User: The surface this binder covers is a patch of helices, edged by strands and loops, on a cAMP-binding domain of the CRP or protein kinase A regulatory subunit type, from the Bacteroidota/Chlorobiota group.

The target is: MKSIYTVIQQMINISHPEWLEFSGKTQERKFKRNELLSSPGTVPHEIFFIEHGIVRVIITDKAGTEHTVHFALENQFIADYTSFLLQEPSLYSIQALEETTTVVLPREAIEWGYTNLKDGQKLGRLIAEFYFIYQDNRVRNIYARTPKERYDSITQVFPNIHNRVPQHMIASYLGISPVHLSRLKKSDR

The starting minibinder is: RRDSRFLREFEKILREYFRELRDFLDNFRFDDDDDDDGPEKFLEAEAEVLEKFRRFFREFLREFR

Folding the sequences together gives this model.
């Protein structure tokens, strides 16, 4: 399956010549397990598309505790989008959870796309709307669903995640303790 | 040109959200007495910050329909 080209074609009308020119401004990068794609305190200059692998997004609080706030799998884009758009130092870590291969979209390529692709401005709007819809869904899940309901739904959003991600990271994402997650998994038998 | 103006106005909303998120992260304290509830408390506090921006963003999108 064509990965990044197919995904972009689902969002906008992009011709193959436009794609060839745009993709020539991108590059492939590989990350080892536990390697950071993005570090807090640095200004992010890139958006990543995951060809293979899985990453998580982390906020570290003042006490040094990591909070997993997002995952991303194959055929998904990932970035600290707020900091990227604002060009501010990042508040997040993005970490590979296994060997991960990405297509890197540098800011310059994104900005070139906004002005030179026929649908470039539409792409920018759609990305911002997706970012909002994702955040809106996260808030709704927190306020409107029980821990059991959130647990039951996670594999719909992230297929096979229990086999690919350490349980304590999943527990953090769900807003429950690892002990609570273990109990939910046992009762699911 | 609506799409170009859209991103500029979206950036203003994101700047306010970024400021509030940073303030949240700077001031969030994990209660040692409630370690089992820590992840839930963090998630709920984060959601309160996000709720503020849900309202701003919804109003913003209505303007650009």
């Amino acid at each position: 399956m064509k990965s990044i080209y197919t995904v972009i074609q689902q969002m906008i009308n992009i011709s193959h010549p436009e794609w060839l020119e745009f993709s020539g401004k991108t590059q492939e990068r590989k990350f080892k397990r536990n390697e950071l794609l993005s570090s807090p305190g640095t200004v992010p200059h890139e958006i990543f598309f995951i060809e293979h692998g899985i990453v998580r997004v982390i906020i570290t609080d003042k006490a040094g505790t990591e909070h997993t706030v997002h995952f991303a799998l194959e055929n998904q884009f990932i970035a600290d989008y707020t900091s990227f758009l604002l060009q501010e130092p990042s508040l997040y870590s993005i970490q590979a959870l296994e060997e991960t291969t990405t297509v890197v979209l540098p800011r310059e390529a994104i900005e070139w796309g906004y002005t030179n692709l026929k649908d470039g401005q539409k792409l920018g709007r759609l990305i911002a709307e997706f970012y909002f819809i994702y955040q809106d869904n996260r808030v709704r899940n927190i306020y409107a669903r029980t821990p059991k309901e959130r647990y039951d739904s996670i594999t719909q959003v992230f297929p096979n995640i229990h086999n690919r991600v350490p349980q304590h990271m999943i527990a953090s994402y769900l807003g429950i303790s690892p002990v609570h997650l273990s109990r939910l998994k046992k009762s699911d038998r | 040109r609506r799409d170009s103006r859209f991103l500029r106005e979206f950036e203003k909303i994101l700047r306010e959200y970024f400021r509030e998120l940073r303030d949240f992260l700077d001031n969030f304290r994990f209660d040692d007495d409630d370690d089992d509830d820590g992840p839930e408390k963090f998630l709920e506090a984060e959601a309160e910050v996000l709720e503020k921006f849900r309202r701003f963003f919804r109003e913003f999108l209505r303007e650009f329909r």

Model: Its two helices lie across that patch, and it is our first baseline. Every structure here is modelled, and every verdict on binding is a prediction from those models, not a measurement.

User: Would changing the binder from L to E at position 50 strengthen its grip?

Model: No, the predicted grip weakens. L50 rests against target V139, whereas the mutant has no reliably modelled placement. Burying a charge against valine is probably costly.

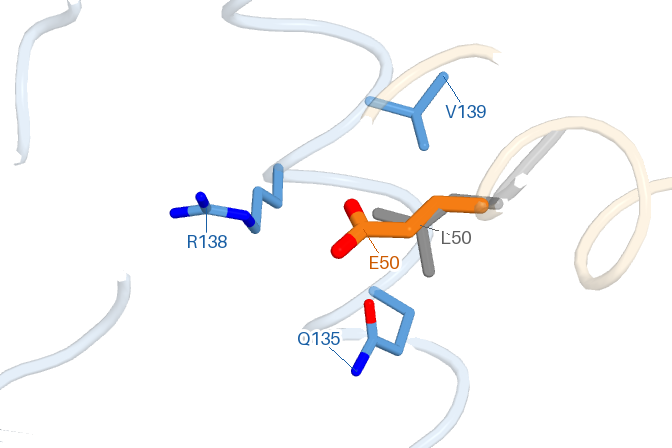
L to E at position 50 near target Q135, R138 and V139, with the old side chain gray, the new orange and target residues blue. These views use one predicted model apiece and draw its polar contacts as dashes; the text goes by what most predictions agree on, which may be fewer bonds.

User: If we change R to H at position 15, do we lose affinity?

Model: No, predicted affinity is kept. Histidine still touches target L86 but loses the salt bridge to E88, so that bridge seems dispensable.

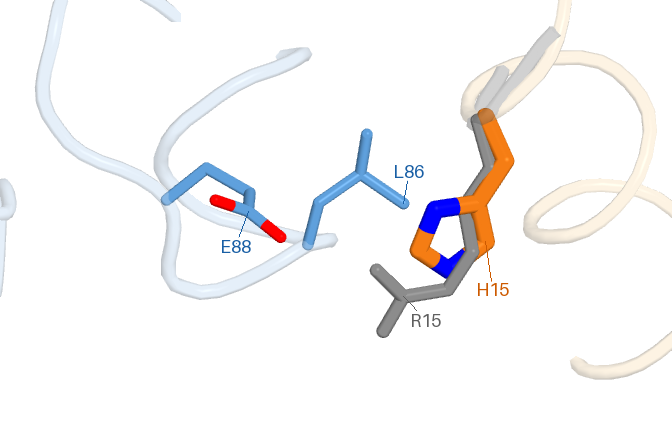
R to H at position 15, with target L86 and E88.

User: Are D to N at position 3 and S to E at position 4 neutral together?

Model: Yes, they are predicted to be neutral. N3 trades a salt bridge with target R125 for a hydrogen bond and loses its bond to the K122 backbone. E4 lies against target Q121 in place of a backbone hydrogen bond. The starting design remains the baseline.

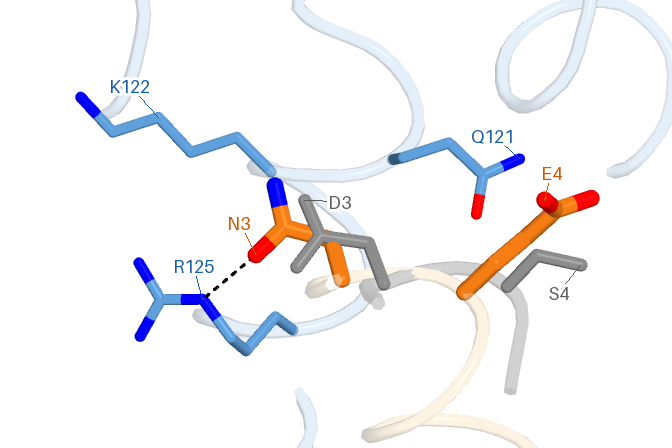
D to N at position 3 and S to E at position 4, with target Q121, K122 and R125.

User: Would you expect L to I at position 25 to destabilise the complex?

Model: No, it is likely stabilised greatly, and this becomes the baseline. Both residues touch target I59 and L91, so local contacts don't explain the gain. Isoleucine branches nearer the backbone and may reseat the binder: E46, L50 and F53 now reach target V69, R138 and Y131 respectively, while D3 and L61 lose contacts.

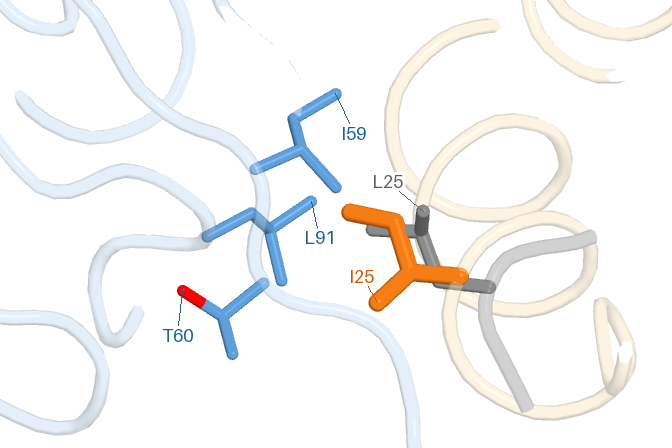
L to I at position 25, with target I59, T60 and L91.

User: Would R to K at position 2, L to I at position 21 and I to V at position 25 strengthen binding?

Model: No, predicted binding weakens. K2 loses arginine's hydrogen bond to the target's L85 backbone, I21 loses target Y92, and the shorter V25 loses target L91. Thinner hydrophobic packing may contribute, but no substitution is isolated.

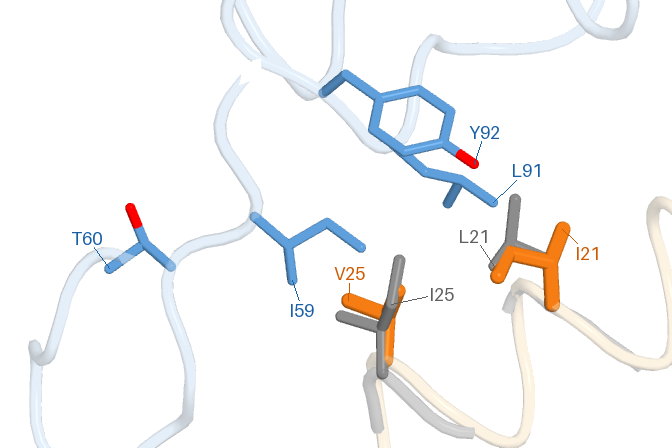
I to V at position 25 and L to I at position 21, with target I59, T60, L91 and Y92.

User: Does F to L at position 57 cost affinity?

Model: Yes, predicted affinity falls. Leucine still meets target F132, but binder F53 and R54 no longer do. The larger aromatic ring probably holds this cluster together.

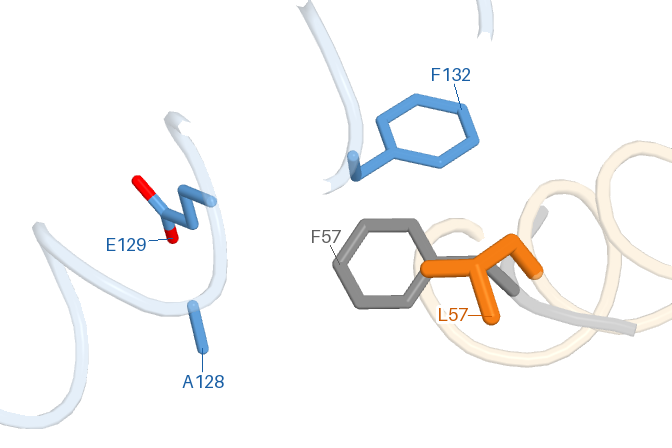
F to L at position 57, with target A128, E129 and F132.

User: Is combining D to Q at position 31 with L to A at position 43 neutral?

Model: Yes, in the model. Position 31 has no lasting target contact either way. A43 keeps target I142 and loses G175, suggesting that leucine's bulk is optional here.

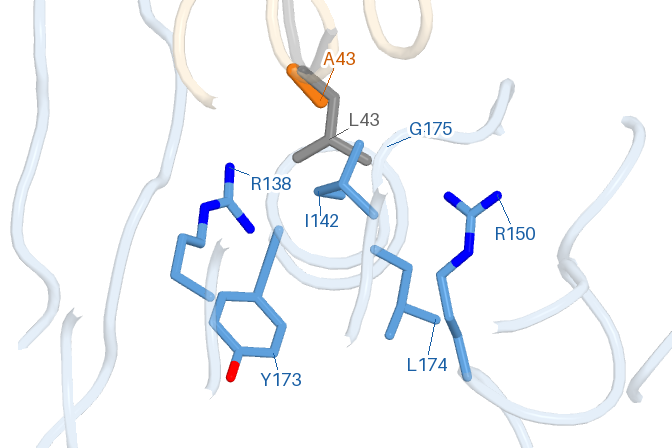
L to A at position 43, with target R138, I142, L174 and G175.

User: Would S to V at position 4 destabilise the complex?

Model: No, stability likely stays the same. Serine only grazes target Q121. Valine sits against it and binder D3 regains its salt bridge to target R125, apparently to little effect. The baseline still carries only the I25 substitution.

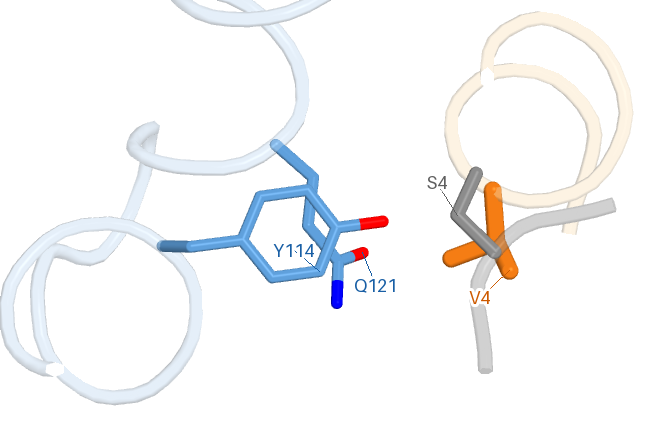
S to V at position 4, with target Y114 and Q121.

User: Would R to L at position 22 and F to G at position 28 tighten the grip?

Model: No, the predicted grip loosens. R22 lies against target L91, which the shorter leucine hardly reaches. Glycine gives up F28's faint contacts with target D61 and H67 and may make the binder's loop floppier. Either could be responsible.

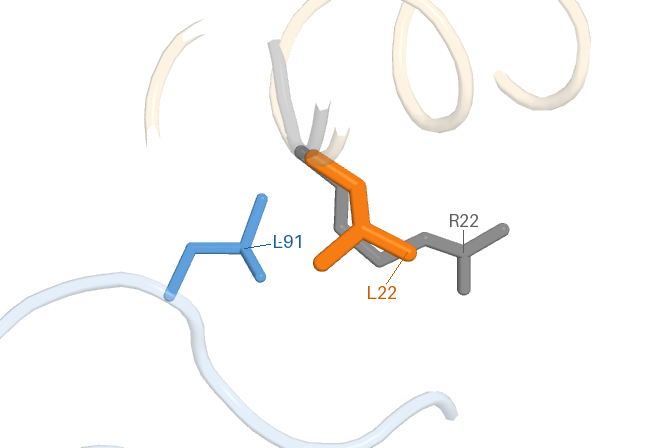
R to L at position 22, with target L91.

User: Do we lose affinity with E to Q at position 11, Y to M at position 17 and F to W at position 53?

Model: Yes, computed affinity drops. Q11 keeps target L86 but loses L85, and M17 brushes fewer target residues than tyrosine does. F53 nestles among target Y131, F132 and Q135, while W53 holds none of them. Tryptophan may be too bulky, though its effect isn't isolated.

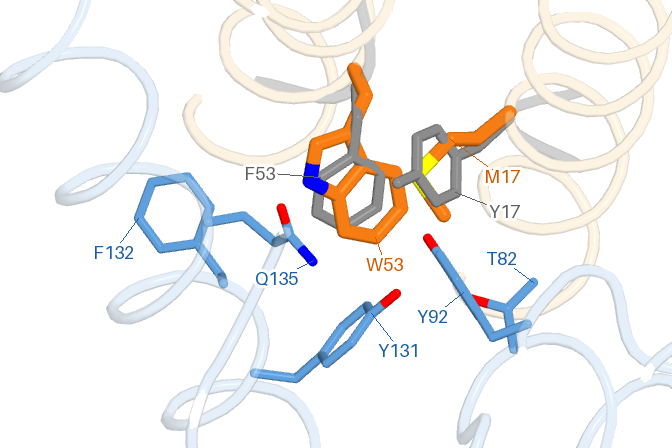
F to W at position 53 and Y to M at position 17, with target T82, Y92, Y131, F132 and Q135.

User: Are R to D at position 2 and I to E at position 25 neutral for binding?

Model: No, they are predicted to be highly detrimental. D2 loses the hydrogen bond to the target's L85 backbone. E25 loses target I59 and places a charge against L91, plausibly a poor match for this greasy patch. Both mutants that replace I25 also replace R2, so the blame is uncertain.

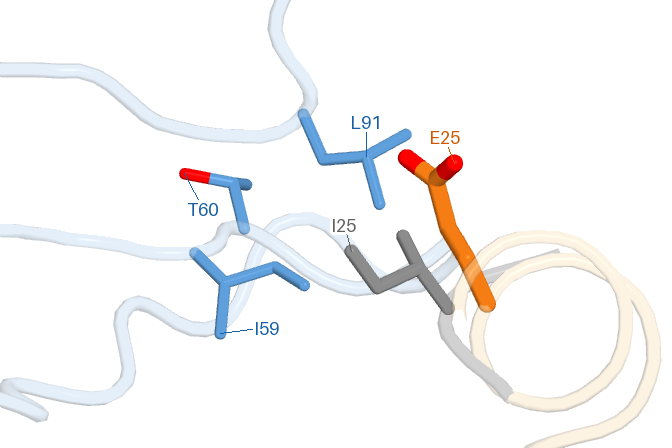
I to E at position 25, with target I59, T60 and L91.

User: Would you expect P to E at position 39 to destabilise the complex?

Model: No, stability is likely unchanged. Proline rests on target G175 and I176. Glutamate keeps G175 and hydrogen-bonds to H67 and S172, perhaps an even trade. The baseline keeps P39.

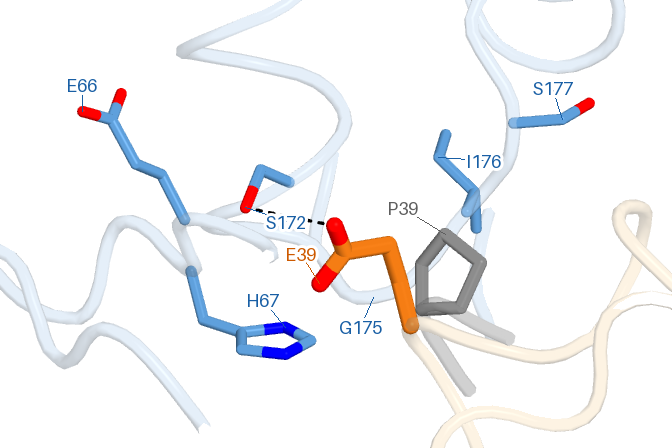
P to E at position 39, with target H67, S172, G175 and I176.

User: Would F to Y at position 10, F to L at position 42 and E to A at position 46 strengthen binding?

Model: No, predicted binding is far weaker. In the baseline, F10 meets target L85 and A128, F42 covers I59, H67 and V69, and E46 forms a salt bridge with R138. The mutant cannot be placed with confidence, so a buried hydroxyl, a missing ring and a lost charge all remain suspects.

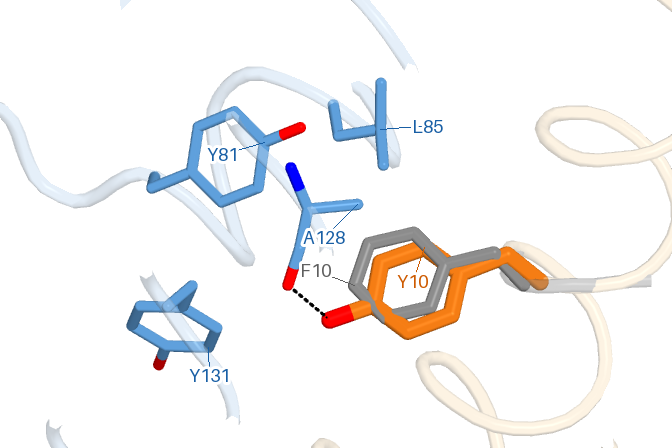
F to Y at position 10, with target Y81, L85, A128 and Y131.

User: Do L to M at position 14, R to N at position 15 and F to Y at position 42 cost affinity?

Model: Yes, predicted affinity falls sharply. M14 swaps target L86 for Y131, N15 loses the bridge to target E88, and both Y42 and binder E46 lose target V69. Histidine at 15 sheds that bridge harmlessly, which points tentatively toward positions 14 and 42.

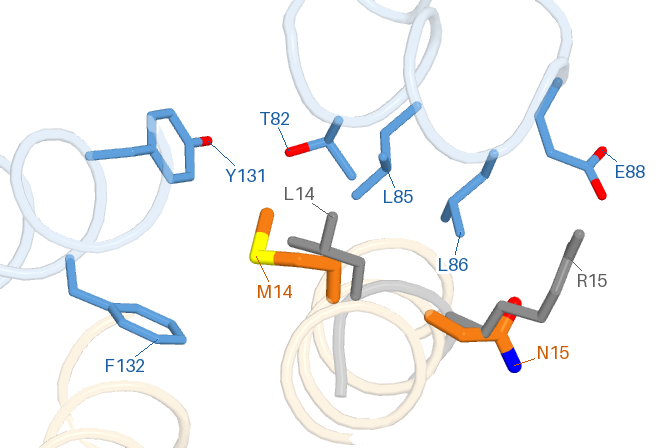
L to M at position 14 and R to N at position 15, with target T82, L85, L86, E88 and Y131.

User: Are F to Y at position 18 and R to D at position 55 neutral?

Model: No, they are predicted to be beneficial, and both join the baseline. Y18 keeps the ring's contacts with target T82, L86, E88 and L91 and adds a hydrogen bond to the P89 backbone. That plausibly helps, even as binder R54 loses its bridge to target D136. Position 55 has no steady target contact either way, but its charge reversal could contribute.

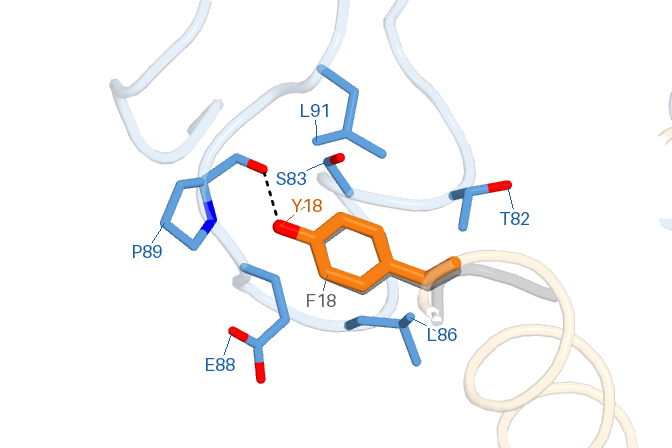
F to Y at position 18, with target T82, L86, E88, P89 and L91.

User: Would D to P at position 35, A to L at position 47 and L to M at position 61 destabilise the complex?

Model: No, it is likely stabilised, and all three enter the baseline. A47 touches target I142 and Y143, whereas L47 reaches V139, perhaps extending the hydrophobic packing. Position 35 stays off the target, and M61 newly brushes target E129. Binder Y17 also gains a hydrogen bond to target Q135, while E51 loses one to Y143. The credit can't be divided.

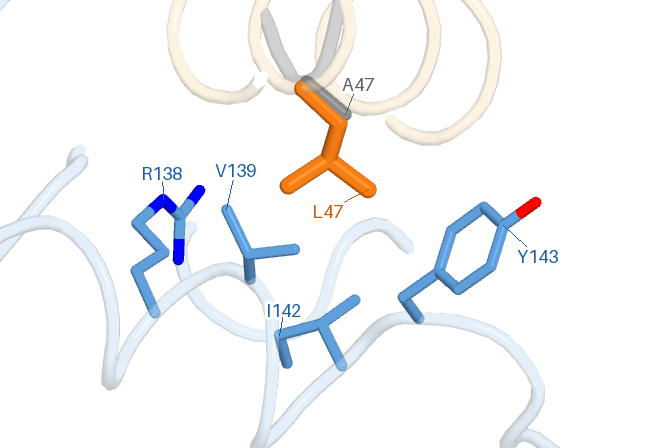
A to L at position 47, with target R138, V139, I142 and Y143.

User: Would F to M at position 6 and F to Y at position 42 strengthen the grip?

Model: No, the predicted grip is much weaker. M6 loses phenylalanine's contact with target R125, and binder L7, F10 and E11 each lose a contact too. Y42 still touches target I59 and H67. Both Y42 mutants fare badly, so its hydroxyl may fit poorly, but neither tests it alone.

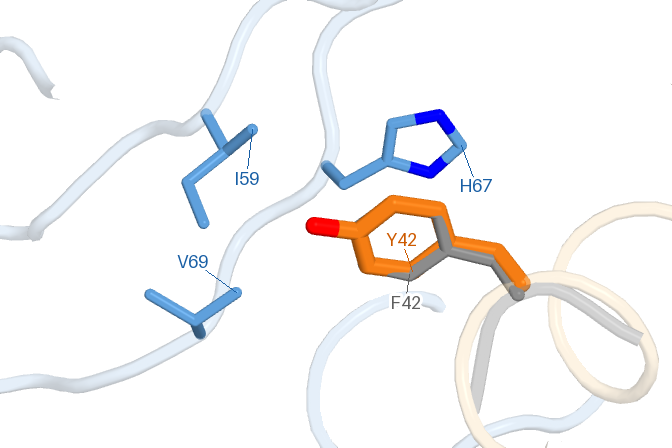
F to Y at position 42, with target I59, H67 and V69.

User: Which design comes out best overall?

Model: The baseline carrying Y18, I25, P35, L47, D55 and M61. It has a confidently modelled interface and is predicted to bind far better than the start.

Its sequence is: RRDSRFLREFEKILREYYRELRDFIDNFRFDDDDPDDGPEKFLEAELEVLEKFRDFFREFMREFR

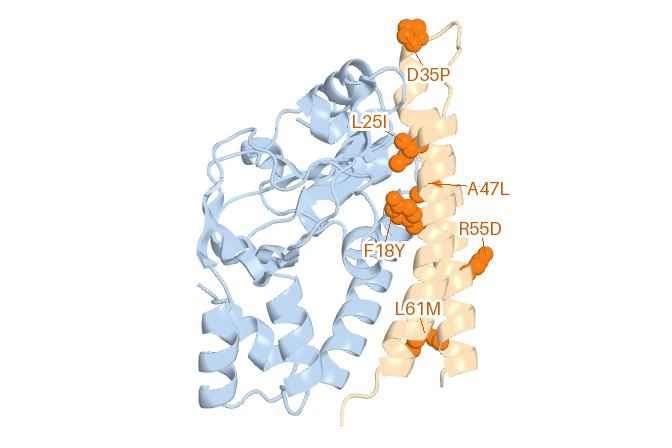
The whole final complex, with the target pale blue, the binder pale orange and side chains that differ from the start as orange spheres.

User: What does this target want from a binder?

Model: The predictions favor well-fitted hydrophobic side chains on both helices. The clearest cases are I25 against target I59, uncharged L50 against V139 and aromatic F57 against F132.

Combined substitutions support, less firmly, binder F6 on target R125, F10 and L14 around L85, L21 on L91 and Y92, F42 on I59 and H67, L47 on V139, and F53 beside Y131. They also favor Y18 bonding to the target's P89 backbone and E46 pairing with R138.

Binder positions 3, 4, 15, 31, 39 and 43 tolerate the changes that leave the baseline's predicted binding level, so extra contacts there need not pay. The predictions argue against a charge at 50 or a smaller side chain at 57 and, more tentatively, against a charge at 25, tryptophan at 53 or tyrosine at 42.